# Editing a minibinder for a DUF2867 protein

The target is a DUF2867 domain-containing protein from Betaproteobacteria.

Target sequence: MSVQPDFSAIPLLVEASSCYPWQDCRSQPLPPGAPVADSASLLRVFSTAMPPWARALMRLRDLLVAPLGLKTAPAASASAEPFRVGQQLGVFRILHLGERDAVLGEDDRHLDFRLVLQWRPGRLQVSTLVRTHNLLGRTYLAAVTPFHHLIVAASIKRMAEALERG

Starting binder: PSPELRRLAERAFREFERENRRQFREFERRREERGDGDDEDDAEDAIKFGRRILRMAARVLLIADLLDN

Computed backbone of the complex, before any changes:
């Protein structure tokens, strides 16, 4: 079931529904006593949430798409706090840091994407927004869509578990 | 880009999309038979599935690169 996220507090996403035709919005329940998370906590747990098999897929993707000009993870990517807008986290760049929201993303000549992490009372929300510019972007998105669903489903659970510990 | 190349690209993309969906259902079926929590086996199967998908996509990616350049 998709839950409609609220992007009204994120100025760069106010018109997201008309600008990003491909969207995957997910919600993971949090127990009533879970600590309130700020944007730094969201990014911290996000940076460690990816399962090992998902990391293997990202390495395979990088090896195969680099000749086609798609952006790949920097070889020496470091995620050091404090997090700052403009900072690179793998293939993601921090675009927005709100009180309970963080936005990551990149634009390239084939597609643009945004990853939105939001804490709300009782739930963690992770939304992915994509727009493609050409057939290569459409083909790439189609190829990775099934894996995206698996990776996000696993990652959001791991993030929720980590946020419960505070 | 020529209308013929565009039609070829769209046909190739639809064929890839159909086969991608079929291969993903098979990947999911194998995961369900193994059950949750075996990360090493999931990684191995994901890599095999990824290789199959990328081999199937190669023709479409090449044609798309020609159209987009």
């Amino acid at each position: 079931m998709s839950v409609q996220p609220d992007f009204s507090a994120i100025p760069l996403l106010v018109e997201a529904s008309s600008c990003y035709p491909w969207q995957d919005c997910r919600s993971q329940p949090l127990p009533p006593g879970a600590p309130v998370a700020d944007s730094a906590s969201l990014l911290r747990v996000f940076s460690t949430a990816m399962p090992p098999w998902a990391r293997a897929l990202m390495r395979l993707r990088d090896l195969l798409v680099a000749p086609l000009g798609l952006k790949t993870a920097p070889a020496a990517s470091a995620s050091a706090e404090p997090f700052r807008v403009g900072q690179q986290l793998g293939v993601f760049r921090i675009l927005h840091l709100g009180e309970r929201d963080a936005v990551l993303g990149e634009d390239d000549r084939h597609l643009d994407f945004r990853l939105v992490l939001q804490w709300r009372p009782g739930r963690l929300q992770v939304s992915t927004l994509v727009r493609t510019h050409n057939l290569l972007g459409r083909t790439y998105l189609a190829a990775v869509t099934p894996f995206h669903h698996l990776i996000v489903a696993a990652s959001i659970k791991r993030m929720a578990e980590a946020l419960e510990r505070g | 880009p020529s209308p013929e190349l565009r039609r070829l690209a769209e046909r190739a993309f639809r064929e890839f999309e159909r086969e991608n969906r079929r291969q993903f259902r098979e990947f999911e079926r194998r995961r369900e038979e193994r059950g949750d929590g075996d990360d090493e086996d999931d990684a191995e199967d994901a890599i095999k599935f990824g290789r199959r998908i990328l081999r199937m996509a190669a023709r479409v990616l090449l044609i798309a690169d020609l159209l987009d350049n």

All structures and binding outcomes here are computational estimates, and none has been measured.

## The binder's two helices

Problem: What happens with R to Q at position 31, in the binder's first helix, and L to N at position 61, in its second?

Solution: The design ranks worse. Neither version has a reliable placement on the target, so contacts cannot explain why. The start remains the template, which changes only when a design outranks it.

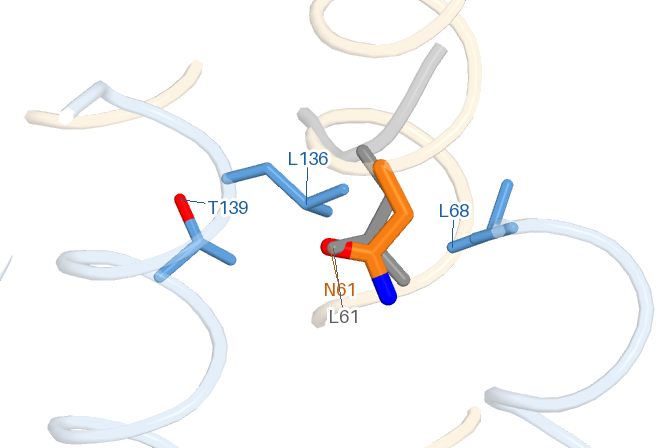
L to N at position 61 near target L68, L136 and T139, with the old side chain gray, the new one orange and target residues blue. Each close-up shows one of several predicted models, with close polar atoms joined by dashes; the text counts only contacts that most of the models share.

Problem: How does N to V at position 20, in the first helix, fare?

Solution: It is predicted to improve binding and becomes the template. The binder now settles into a definite position, with V20 against target P146. Nonpolar valine probably suits the proline ring better than a polar amide does.

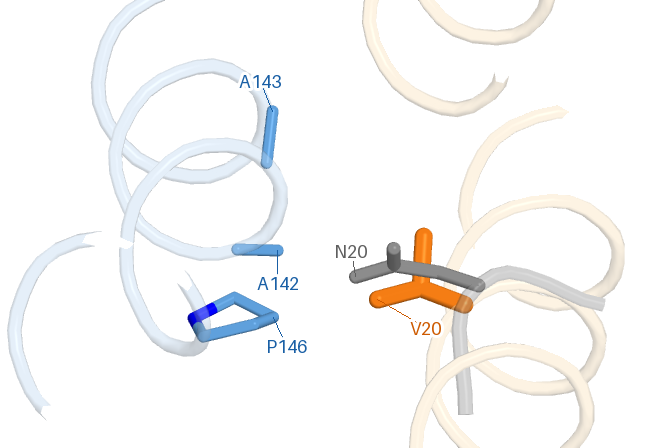
N to V at position 20, beside target A142, A143 and P146.

Problem: What about F to W at position 13 with I to L at position 47?

Solution: The predicted loss is large. Binder F13 had nestled among target L135, R138, T139 and A142, while I47 grazed target A56, L57 and L60. Placement is now uncertain. Tryptophan may be too bulky, though either edit could be responsible.

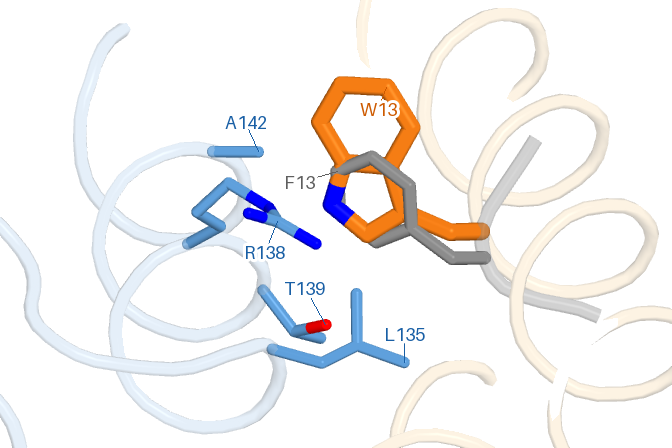
F to W at position 13, among target L135, R138, T139 and A142.

Problem: What does I to M at position 47 do alone?

Solution: Predicted binding is about unchanged, and the template keeps I47. Flexible methionine rests more fully on target A56 and L57, and binder D65 reaches target L68, but the light touch on target L60 goes.

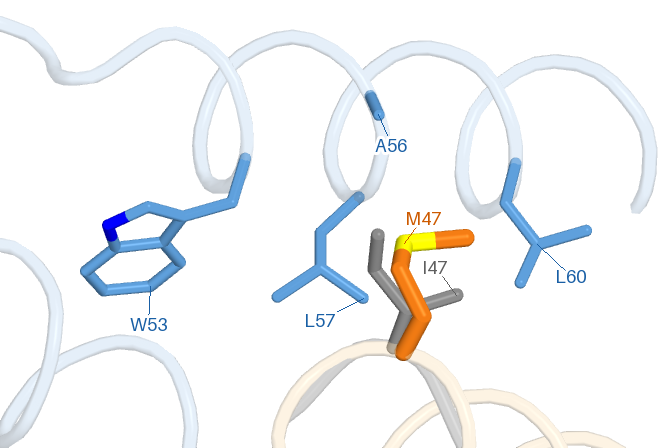
I to M at position 47, near target W53, A56, L57 and L60.

Problem: How do F to L at position 24 and N to D at position 69 affect the design?

Solution: It is a poorer predicted binder, with no dependable placement. Binder F24 had lain against target P146, and N69, at the chain's end, had hydrogen-bonded to target R109. Disturbing either contact could matter.

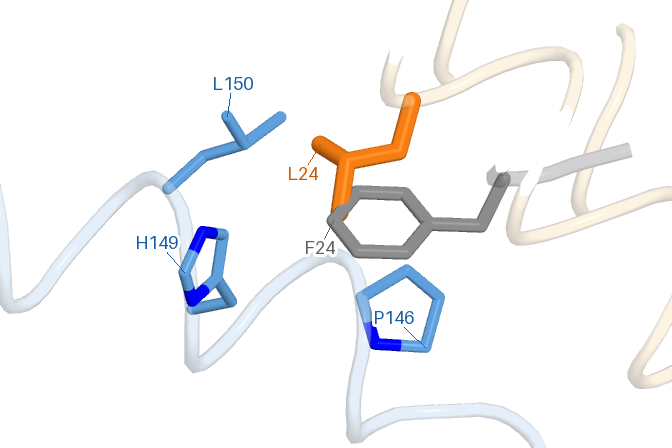
F to L at position 24, near target P146, H149 and L150.

## Around target R138 and the leucine patch

Problem: What follows from E to T at position 10, in the first helix?

Solution: Predicted binding falls sharply. Binder E10 had formed a salt bridge with target R138. Short, uncharged threonine cannot replace that pairing, which probably explains why the binder no longer finds a clear position.

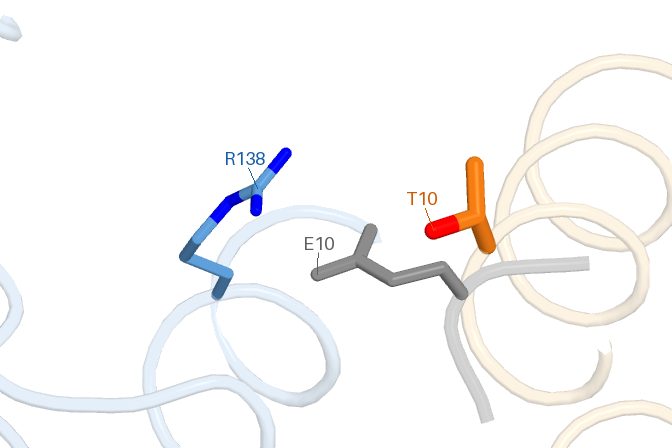
E to T at position 10, beside target R138.

Problem: In the second helix, what comes of G to A at position 50 with L to A at position 54?

Solution: The design ranks about level, so neither edit is kept. Binder G50 had skimmed target L57 and F147, whereas A50 sits against F147. Shortening binder L54 preserves contact with target L64 but gives up L60, and binder L61 loses target L64. These effects may cancel.

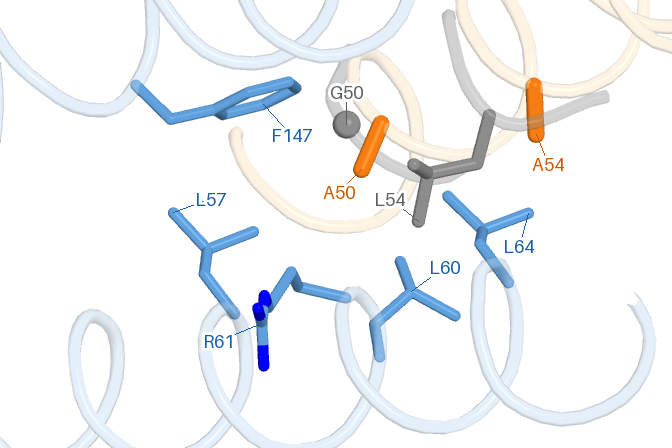
G to A at position 50 and L to A at position 54, near target L57, L60, L64 and F147.

Problem: And F to M at position 13 with L to V at position 54?

Solution: This is a far poorer predicted binder, and its placement is unresolved. Methionine lacks the flat ring that lay against target L135, R138, T139 and A142. Valine may fall short of target L60 and L64, and it favors helices less than leucine. Their effects cannot be separated.

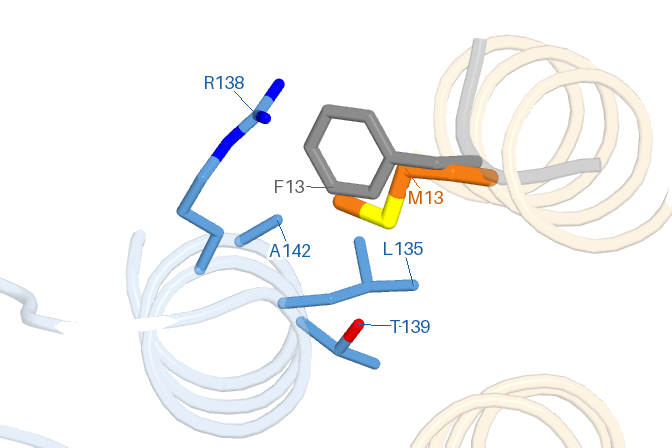
F to M at position 13, among target L135, R138, T139 and A142.

Problem: What is the effect of E to R at position 10?

Solution: It is predicted to impair binding, leaving no trustworthy placement. A positive side chain replaces the negative partner of target R138. Together with the threonine result, this suggests that the salt bridge matters.

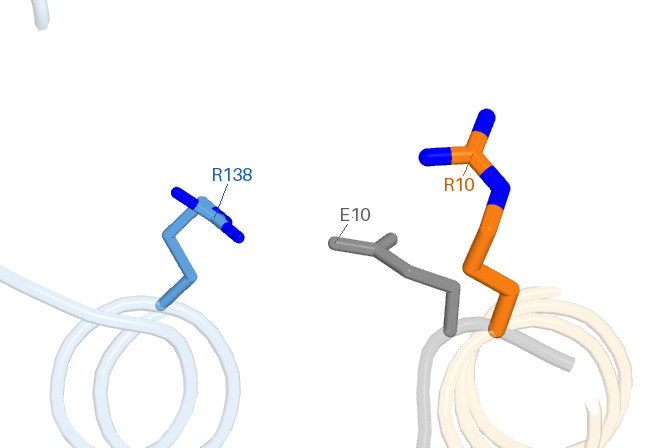
E to R at position 10, beside target R138.

## The aromatic side chains and their neighbors

Problem: How does the binder respond to F to E at position 27 and D to E at position 39?

Solution: It ranks far worse and loses its defined position. Binder F27 had leaned on target L150, while D39 only brushed target W53. Putting a charge against leucine seems the likelier cause, though neither edit is tested alone.

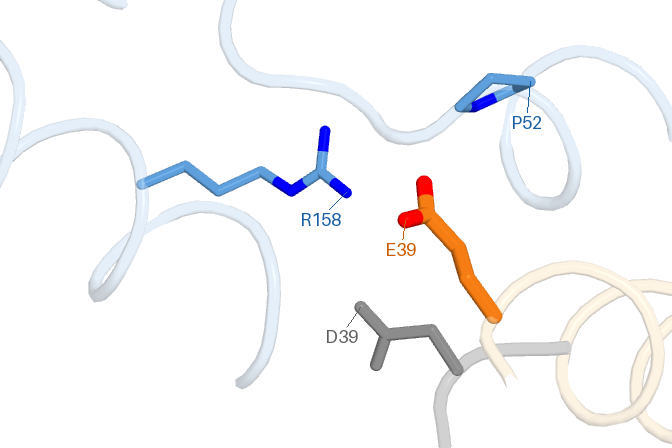
D to E at position 39, laid onto the template's pose, with target P52 and R158.

Problem: Where do E to L at position 28 and I to A at position 53 lead?

Solution: They bring a large predicted loss, with no clear binding arrangement. Binder E28 had no consistent partner, but I53 had pressed against target A143 and F147. Alanine may leave a gap there, although the new leucine could also contribute.

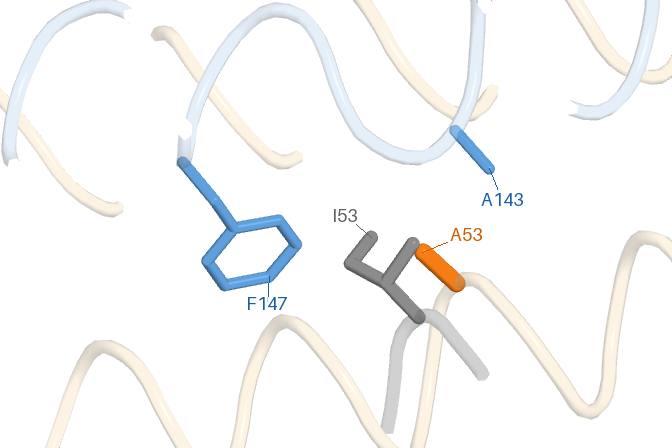
I to A at position 53, near target A143 and F147.

Problem: What about F to Y at position 13 with F to V at position 24?

Solution: The pair is predicted to diminish binding. Of its old target partners, binder position 13 keeps only T139, while V24 still meets target P146. The salt bridge to target R138 disappears, binder F16 leaves target T139, and binder F49 leaves target F147. Meanwhile, binder F27 and R31 reach target W53, and binder E28 reaches target L150. The binder seems to shift, with new contacts failing to compensate.

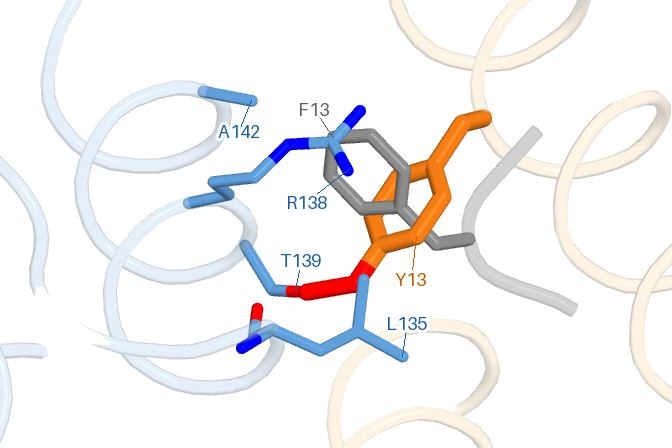
F to Y at position 13, among target L135, R138, T139 and A142.

Problem: How does F to Y at position 16 fare?

Solution: The predicted loss is severe, and placement becomes uncertain. Binder F16 had fitted against target T139, A142 and A143. Tyrosine adds only a hydroxyl, suggesting that this spot lacks the room or a hydrogen-bond partner for it.

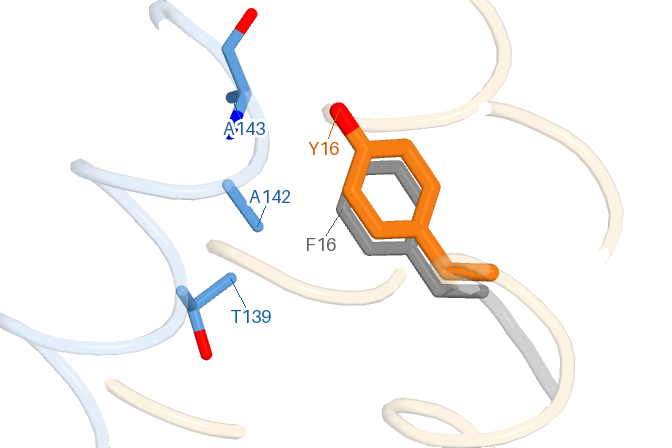
F to Y at position 16, near target T139, A142 and A143.

Problem: What does F to L at position 24 do by itself?

Solution: It ranks worse, with no reliable placement, so this edit is costly even without the earlier change at position 69. An aromatic ring probably covers target P146 better than leucine does, a reading that also fits the valine design.

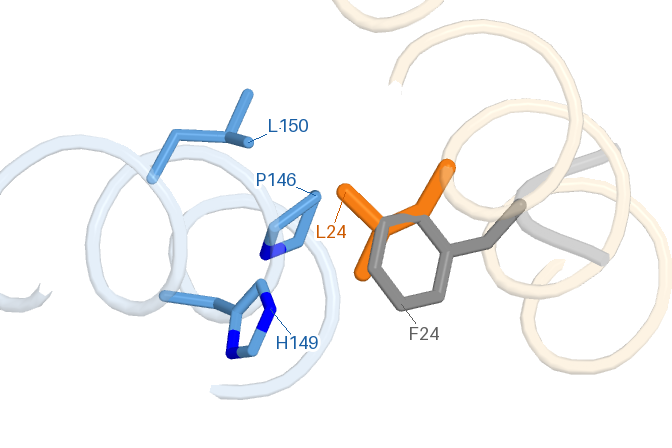
F to L at position 24, beside target P146, H149 and L150.

## The second helix along target W53 to L64

Problem: What happens with L to Y at position 54 and A to G at position 57?

Solution: The result is a poorer predicted binder without a settled position. Binder L54 had rested on target L60 and L64, and A57 had lightly touched target L64 and A143. Tyrosine may crowd the leucines, or glycine may loosen the helix.

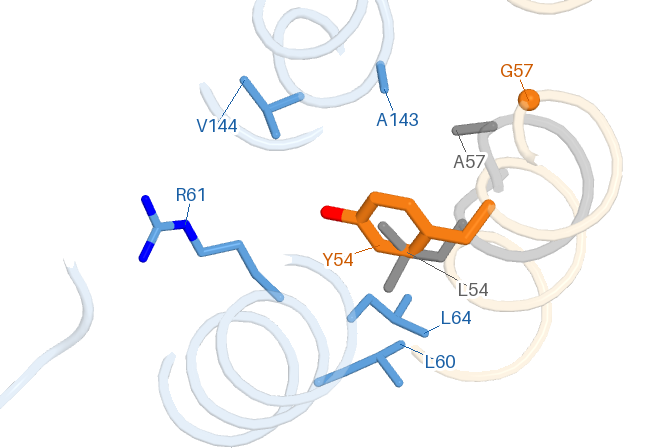
L to Y at position 54 and A to G at position 57, near target L60, L64 and A143.

Problem: How do D to F at position 42 and R to L at position 51 fare?

Solution: They are predicted to boost binding, and both enter the template. Neither charged residue had a lasting target contact. Now binder F42 meets target W53, L51 meets target L60, and D65 gains target L68. Covering more nonpolar surface probably helps, but the credit belongs to the pair.

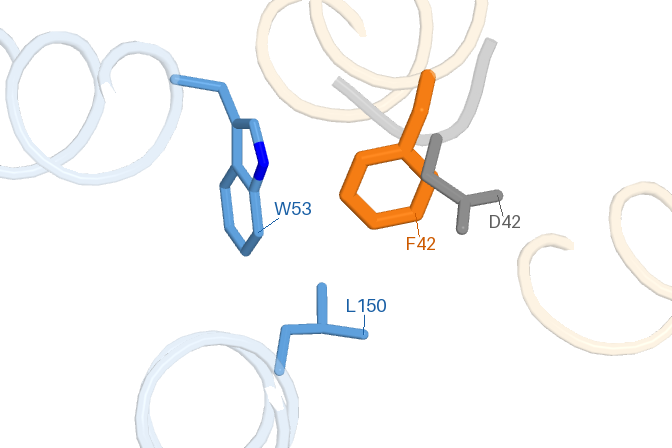
D to F at position 42, near target W53 and L150.

Problem: What comes of A to V at position 46 with L to A at position 54?

Solution: There is a predicted gain, and both edits are kept. Binder A46 had only grazed target W53 and L57, whereas V46 fits against both and reaches target L150. Binder I47 also settles onto target L57. In exchange, binder A54 loses target L60 and merely skims L64, and binder L61 loses target L136. Valine's fuller fit plausibly outweighs these losses, though no design isolates it.

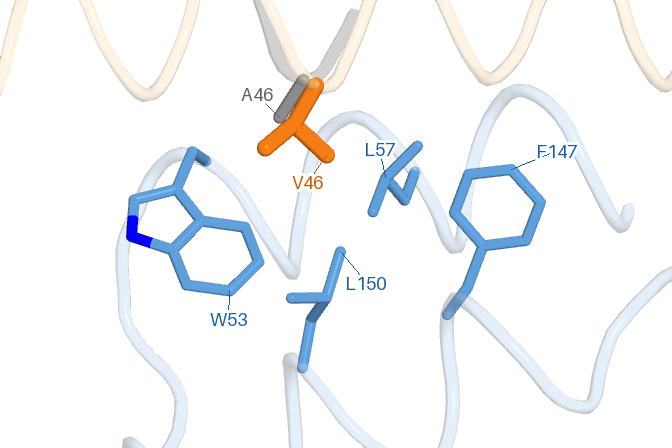
A to V at position 46, among target W53, L57, F147 and L150.

## The whole interface

The best design ranks far better than the start. It carries N to V at position 20, D to F at position 42, A to V at position 46, R to L at position 51 and L to A at position 54.

Final binder: PSPELRRLAERAFREFEREVRRQFREFERRREERGDGDDEDFAEDVIKFGLRIARMAARVLLIADLLDN

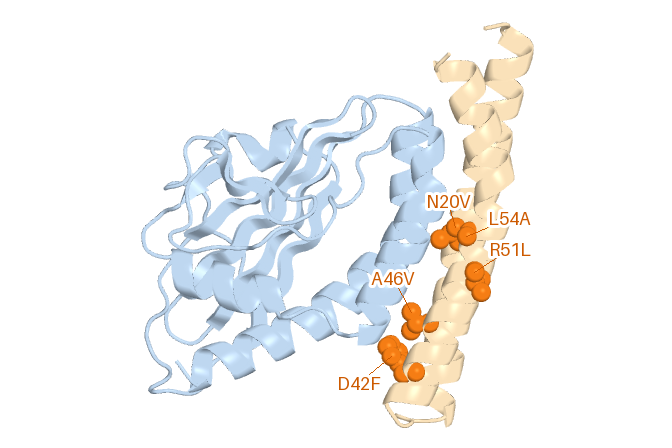
The final complex, with the target pale blue, the binder pale orange and side chains that differ from the start as orange spheres.

On the binder's first helix, the predictions favor a negative charge at position 10 for target R138, followed by a nonpolar stripe. That means phenylalanines at 13 and 16 around target T139 and A142, valine at 20 on target P146, and phenylalanines at 24 and 27 toward target P146, H149 and L150.

On the second helix, they favor nonpolar F42, V46, I47 and L51 over target W53, A56, L57 and L60, with binder F49 and I53 against target F147. Binder V60, L61 and A64 extend the contact across target T139 and nearby leucines. Position 47 tolerates methionine, and 54 can be alanine, at least alongside a larger residue at 46 or 50.

The clearest things to avoid for predicted binding are removing or reversing the charge at 10, adding a hydroxyl at 16 and giving up the ring at 24. Paired edits also argue, less directly, against replacing binder F13, putting a charge at 27 or shrinking I53.